Designing a minibinder against an Austropuccinia psidii RNase H-like protein

The target is the reverse transcriptase RNase H-like domain-containing protein from Austropuccinia psidii MF-1.

Target sequence: MPDFKLPFKLYIDSTGDGVGAALHQVQIINDKPVEGPICFISRQIKPTEARYGASQMECLCLVWDLEELNYLLEGCAFEVITDCTTVESLLNMKTPNRHILRWQIAIQEYRGNMSIVHKNGNIHKKCRWNEHIDITK

Starting binder: MKEKELPPEVQEELEEEIEKILEVSLSEESSRKIIRILRKAAKKYNKDKDDGNGIIVVPYPPNSLEFVFRV

Computed backbone of the complex, before any changes:
Amino acid sequence: MPDFKLPFKLYIDSTGDGVGAALHQVQIINDKPVEGPICFISRQIKPTEARYGASQMECLCLVWDLEELNYLLEGCAFEVITDCTTVESLLNMKTPNRHILRWQIAIQEYRGNMSIVHKNGNIHKKCRWNEHIDITK
Amino acid sequence: MKEKELPPEVQEELEEEIEKILEVSLSEESSRKIIRILRKAAKKYNKDKDDGNGIIVVPYPPNSLEFVFRV
């Protein structure tokens, strides 16, 4: 069961033919932190979405995941865990095209409560929830 | 309008598969595995449809999986 007073972890995953997420939460059970699953979502891409490159697909993924899970995430703190290092750059781009701008607008309501954590092969830049992956001001 | 449901045998297969993964461990890796299992199921269910509209949602709590499927 989710506890809306505690932060969530949102693992996002995109491929060339689909997007999805796993929502987890760490809860204190018997005085110990225990990470448990809350839900999983997934869909195929639409034909109009087949044109996106890997970075754009991950942005689409994040936007869709947030829209579908808004009922759980609105007003809550959470981490987005992704292996795509460019998604944060696209969402913070100062001169976005119309497609990226729409995605930036779609995530605006979450910027105060969302942090993005990158997990990468050789070196993953692990930013803890309280350490400065700063994607908002 | 109501969204379509997956056939019961597909739901049972997914539930069993996901429960086995969760019984072993919960991690970023196991969760990505579950996301991809759900995507594969969505492709399989929608192979007669050429619109890309398979959505599979698996709600909490962990002691029982409840599947909500949209087409």
């Amino acid at each position: 069961m989710p506890d809306f007073k505690l932060p969530f972890k949102l693992y996002i995953d995109s491929t060339g033919d689909g997007v999805g997420a796993a929502l987890h939460q760490v809860q204190i059970i018997n005085d110990k932190p225990v990470e448990g699953p809350i839900c999983f979502i997934s869909r195929q891409i639409k034909p109009t979405e087949a044109r996106y490159g890997a970075s754009q697909m991950e942005c689409l993924c994040l936007v869709w995941d947030l829209e579908e899970l808004n009922y759980l995430l609105e007003g809550c703190a959470f981490e987005v865990i992704t292996d795509c290092t460019t998604v944060e750059s696209l969402l913070n781009m100062k001169t976005p095209n119309r497609h990226i701008l729409r995605w930036q607008i779609a995530i605006q309501e979450y910027r105060g409560n969302m942090s993005i954590v990158h997990k990468n092969g050789n070196i993953h830049k692990k930013c803890r929830w309280n350490e400065h992956i700063d994607i908002t001001k | 309008m109501k969204e379509k449901e997956l056939p019961p045998e597909v739901q049972e297969e997914l539930e069993e598969e996901i429960e086995k993964i969760l019984e072993v461990s919960l991690s970023e890796e196991s969760s990505r595995k579950i996301i991809r299992i759900l995507r594969k199921a969505a492709k399989k269910y929608n192979k007669d449809k050429d619109d890309g509209n398979g959505i599979i949602v698996v709600p909490y709590p962990p002691n029982s999986l409840e599947f909500v499927f949209r087409v």

None of these binders has been made or tested, and all structures and binding effects are predictions.

Q: What happens when the binder takes E to F at position 28, I to L at 34 and I to L at 35, all in its second helix?

A: Predicted binding is much weaker, so the start remains the running best. Originally, E28 pairs with target K119, I34 rests on target F40, and I35 fits against target D13, G20, A21 and A22. The candidate cannot be placed reliably, leaving the cause unclear.

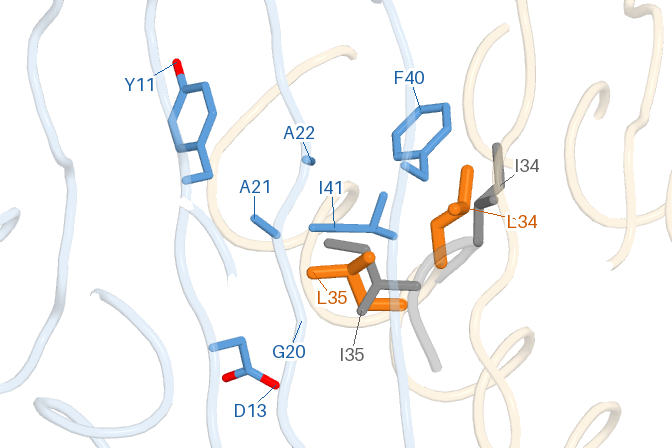
Positions 34 and 35, with the old isoleucines gray and the new leucines orange, near target G20, A22 and F40 in blue. The close-ups each come from a single predicted structure, whose polar contacts are dashed; the text counts only contacts that most of the models share.

Q: What about L to H at position 22, in the first helix, with K to L at 43, in the second?

A: The candidate comes out behind in the prediction. H22 hydrogen bonds to the backbone of target E35, but uncharged L43 cannot keep the salt bridge to target D17. Binder L26 also loses much of its packing.

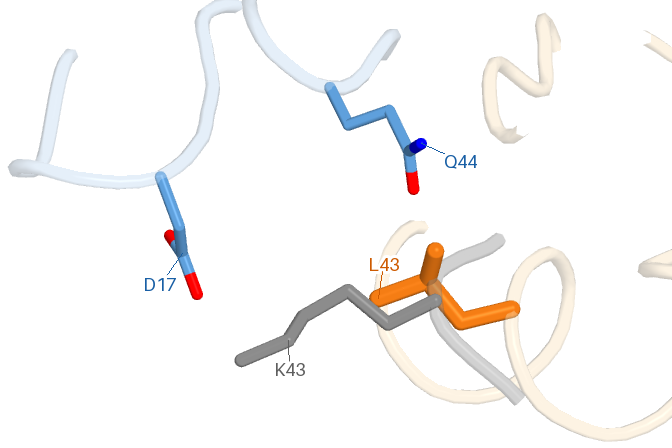
K to L at position 43, beside target D17 and Q44.

Q: How does I to R at position 35 fare with two strand replacements, V to A at 57 and R to K at 70?

A: Binding is far less likely, by the model, and no dependable pose emerges. A long, charged arginine may not fit where I35 meets the target's small residues. The other replacements put packing on target I41 and a salt bridge to target E68 at risk.

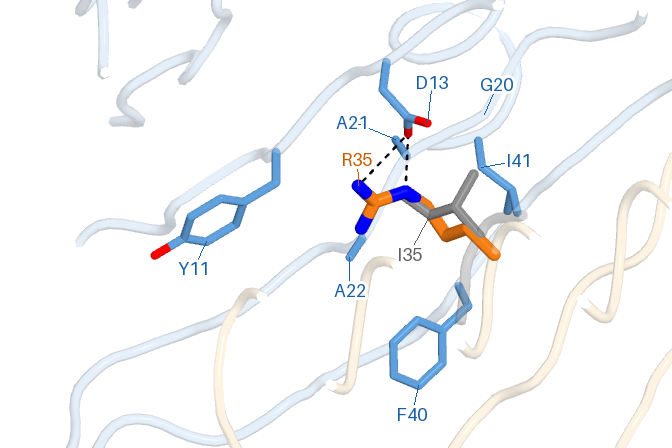
I to R at position 35, near target D13, G20, A21 and A22.

Q: What follows from L to S at loop position 26, E to D at 28 and Y to E at 60, in the first strand?

A: The set is predicted to be harmless, but brings no gain and is dropped. D28 preserves the salt bridge to target K119, while S26 and E60 let go of the target. New contacts from binder S27 and S31 to target E35 and Y11 may compensate.

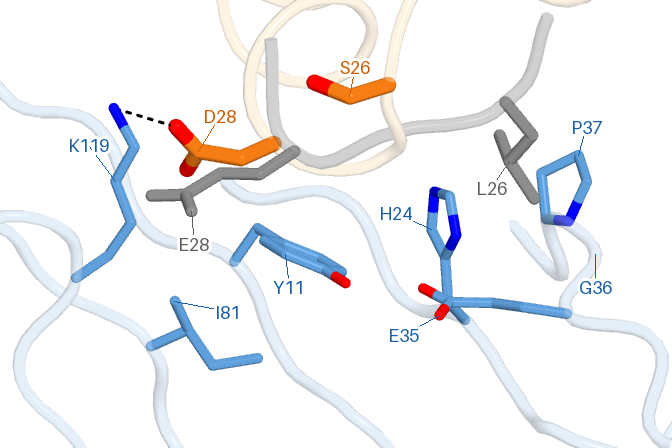
E to D at position 28 and L to S at 26, with target Y11, H24, E35 and K119.

Q: What if the loop takes L to V at position 26 and S to G at 27?

A: Predicted binding is stronger, making this the running best. Where L26 spans target H24 and E35 through P37, V26 touches only E35. However, binder S31 settles against target Y11, and binder R36 and R39 gain hydrogen bonds to target T15. A smaller, more flexible loop may let the second helix seat better.

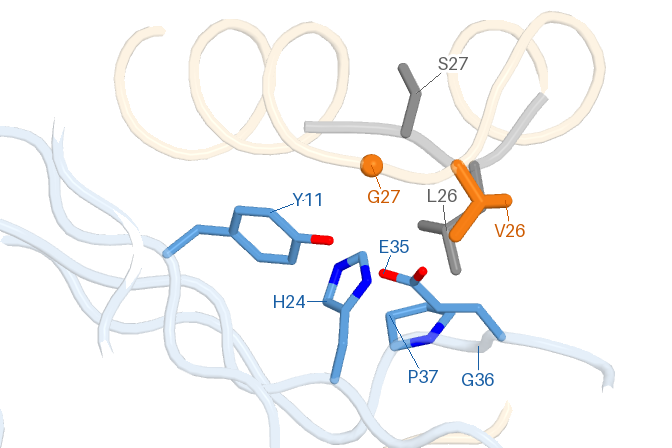
L to V at position 26 and S to G at 27, near target Y11, H24 and E35.

Q: How do L to F at position 22 and R to F at 36 fare?

A: They are predicted to be very harmful. F22 reaches target F40 as well as P37, but F36 makes no lasting contact. The hydrogen bonds from binder R36 and R39 to target T15 disappear, which may outweigh the added packing.

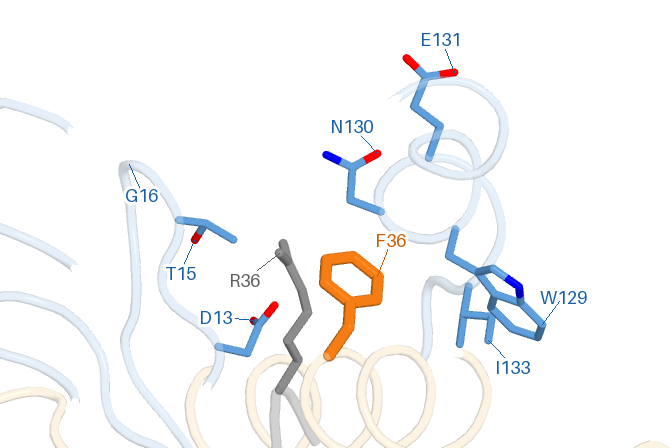
R to F at position 36, near target D13 and T15.

Q: What about Q to K at position 11, E to F at 28 and R to M at 39, all in helices?

A: This candidate comes out ahead in the prediction and becomes the running best. Position 11 stays off the interface. F28 extends the packing on target Y11 and I81 to T82 and D83. M39 gives up a salt bridge to target D13 but lies along target S14, T15, G18 and V19. Broader packing at either position could explain the gain.

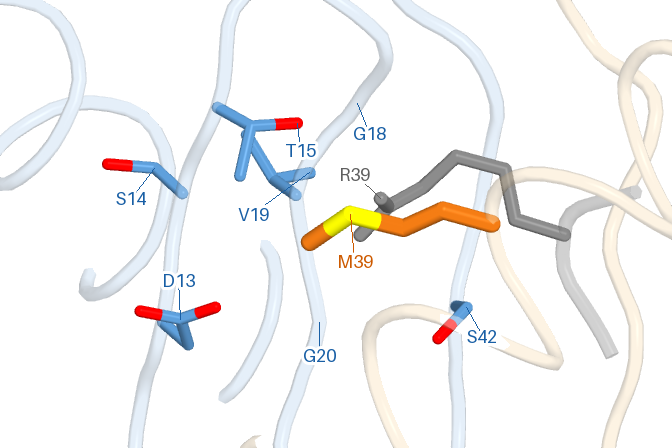
R to M at position 39, with target D13, S14, T15, G18 and V19.

Q: What do L to R at position 38, in the second helix, and I to W at 56, in the first strand, do?

A: Predicted binding weakens. R38 adds a hydrogen bond to the backbone of target F40, but position 56 loses its backbone pairing with target S42, and the binder shifts. The bulky tryptophan may be hard to accommodate where the strands meet.

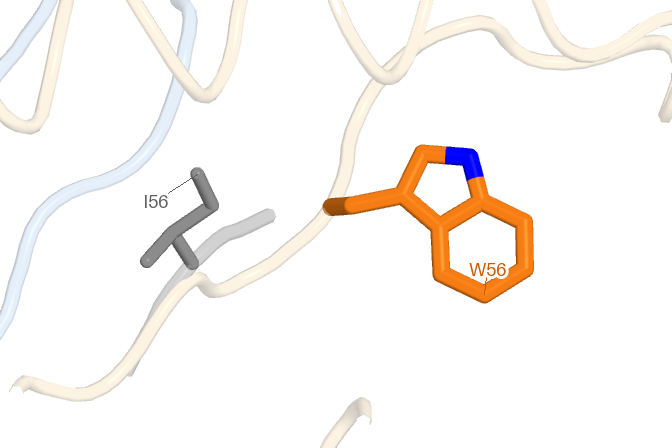
I to W at position 56, with the old binder overlaid on the new pose.

Q: And L to F at position 22, with R to Y at 32 and K to N at 40 in the second helix?

A: The candidate falls far behind in the prediction. F22 again reaches target F40, and N40 only grazes target D17. Y32 lies against the target but forfeits the salt bridges to its D13 and D83, a plausible cost. Binder F28 also loses some packing.

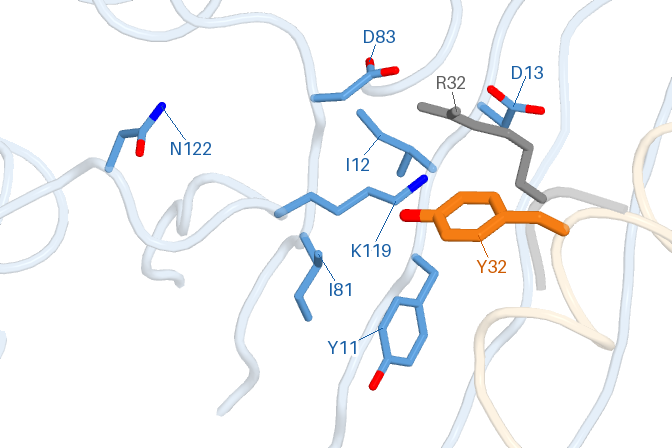
R to Y at position 32, among target Y11, D13, D83 and K119.

Q: What comes of S to D at loop position 25, R to F at 32 and L to M at 38?

A: Binding is less likely, by the model. Position 25 stays out of contact, and M38 gains contacts with target I41 and S42. Once more a ring at 32 removes the salt bridges to target D13 and D83, suggesting that this acidic patch prefers a positive partner.

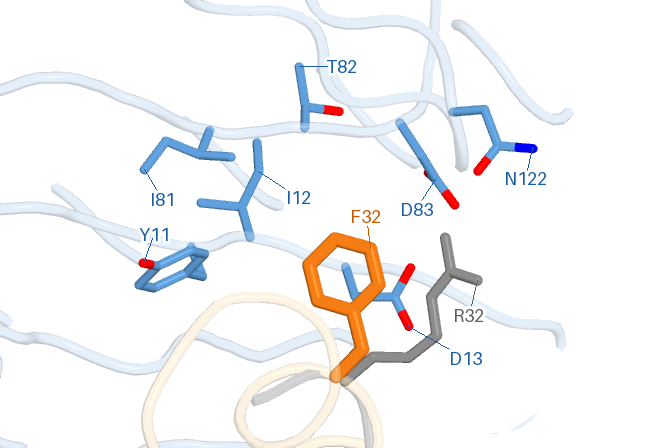
R to F at position 32, near target Y11, D13 and D83.

Q: How about F to L at position 28 and I to L at 56?

A: The pair is predicted to be harmful. L56 keeps the backbone bond to target S42, whereas L28 touches target Y11 and K119 but misses I81, T82 and D83. Reduced packing may contribute, as may losing isoleucine's strand-favoring branched shape.

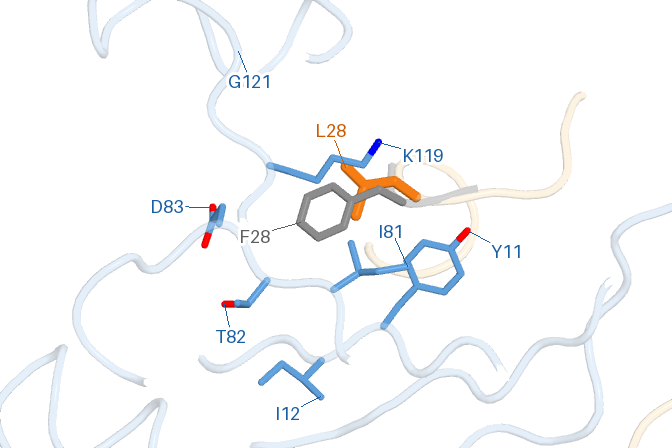
F to L at position 28, with target Y11, I81, T82 and D83.

Q: What happens with R to T at position 36 and I to M at 56?

A: Predicted binding is weaker. Short, neutral T36 loses the salt bridge to target D13. M56 leans on target I41, while binder I55 and V57 now pair with the backbone of target S42 and F40, suggesting that the strand has slipped by a residue.

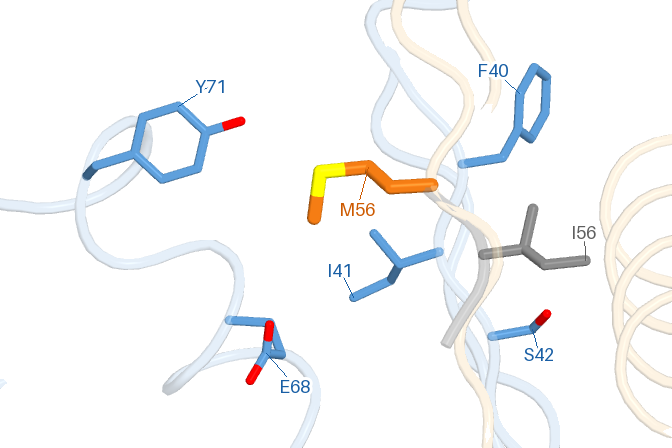
I to M at position 56, beside target F40, I41 and S42.

Q: What about G to A at position 54, I to V at 55 and Y to V at 60, in and just before the first strand?

A: These are predicted to be helpful and join the running best. A54 keeps its backbone bond to target Q44, and V55 still touches target R43 and W64. V60 retains the pairing with target I38 and adds packing on target F40, as does binder L22. Valine's preference for strands may steady this edge.

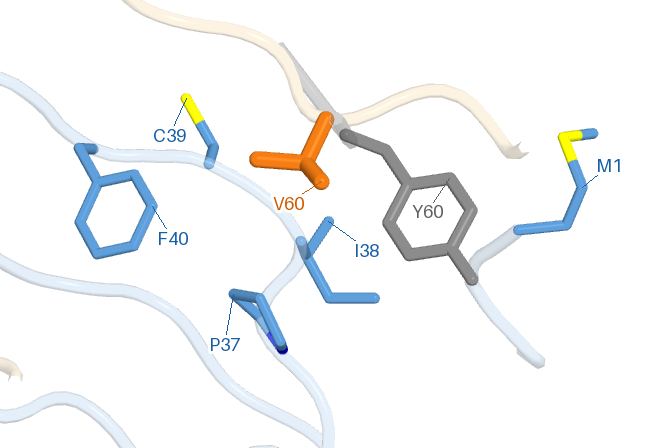
Y to V at position 60, with target P37, I38 and F40.

Q: How do L to H at position 22 and F to E at 28 fare?

A: Predicted binding is much weaker. The more polar H22 scarcely reaches target P37 and leaves F40, while E28 loses target T82 and D83. Binder I35 and A54 also lose backbone bonds, so the interface seems to loosen broadly.

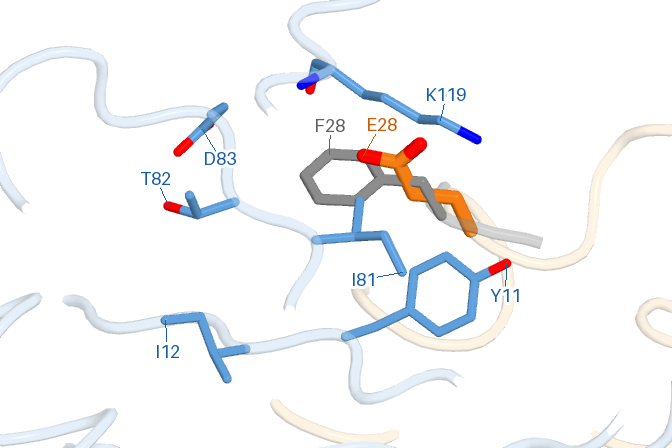
F to E at position 28, near target Y11, I81 and K119.

Q: What if the first strand takes P to I at position 59 and P to K at 61?

A: The candidate is more likely to bind, by the model, and becomes the running best. Contacts do not explain this: position 59 still only brushes target I38 and C39, and 61 stays clear. Removing prolines, which fit strands poorly, may help the backbone.

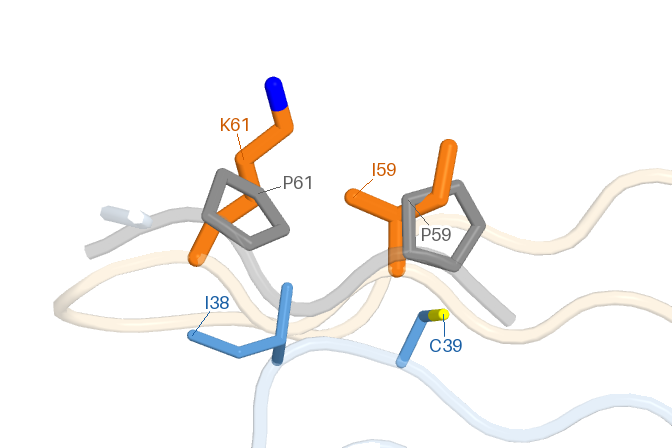
P to I at position 59 and P to K at 61, with target I38 and C39.

Q: What do F to E at position 28, K to R at 43 and Y to V at 45, all in the second helix, do?

A: Predicted binding is about unchanged, and the running best stands. E28 retains only target Y11, R43 preserves the salt bridge to target D17, and position 45 remains out of contact. Extra packing by binder V26 and M39 may compensate, so the ring at 28 appears dispensable here.

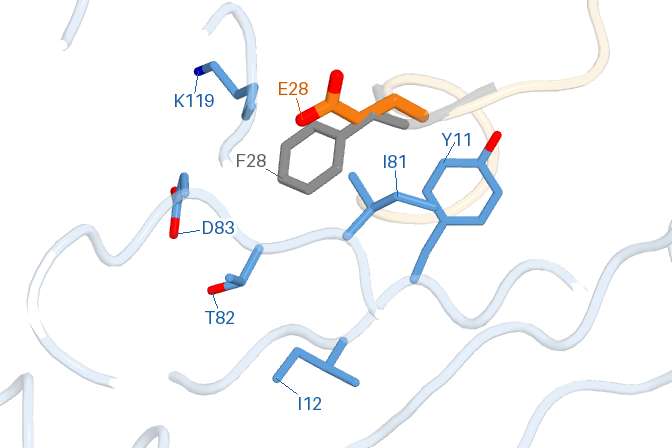
F to E at position 28, beside target Y11, I81, T82 and D83.

The best design overall comes out far ahead of the start in the prediction. It carries K11, V26, G27, F28, M39, A54, V55, I59, V60 and K61.

Final binder: MKEKELPPEVKEELEEEIEKILEVSVGFESSRKIIRILMKAAKKYNKDKDDGNAVIVVIVKPNSLEFVFRV

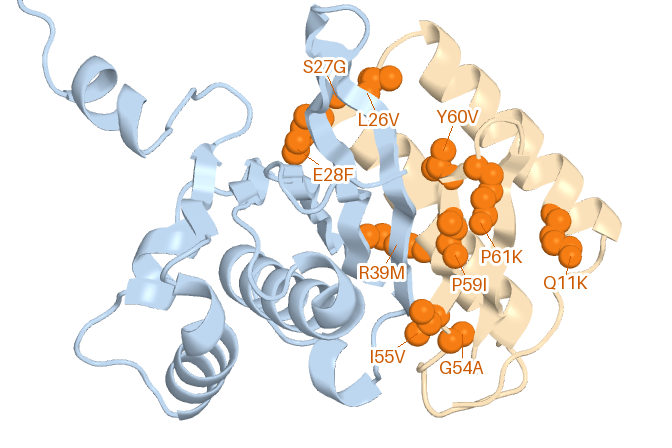
The final complex, with the target pale blue, the binder pale orange and side chains that differ from the start as orange spheres.

What does this target want? Replacements always come in groups here, so individual preferences are inferences. The predictions favor a binder strand whose backbone, at positions 54, 56, 58 and 60, pairs with target Q44, S42, F40 and I38. Valine and isoleucine suit this strand, and the best design has no proline at 59 or 61. Hydrophobic side chains at binder 22, 34, 38, 58 and 60 cover target P37 and F40.

Along the second helix, the predictions favor isoleucine at 35 against the target's small residues, methionine at 39, and positive charges at 32, 36 and 43 facing the target's acidic D13, D83 and D17. Small residues suit loop positions 26 and 27, and phenylalanine packs broadly at 28 without being essential. The predictions argue against removing those positive charges or replacing binder L22, I35, L38 or I56, since every candidate that does so falls behind.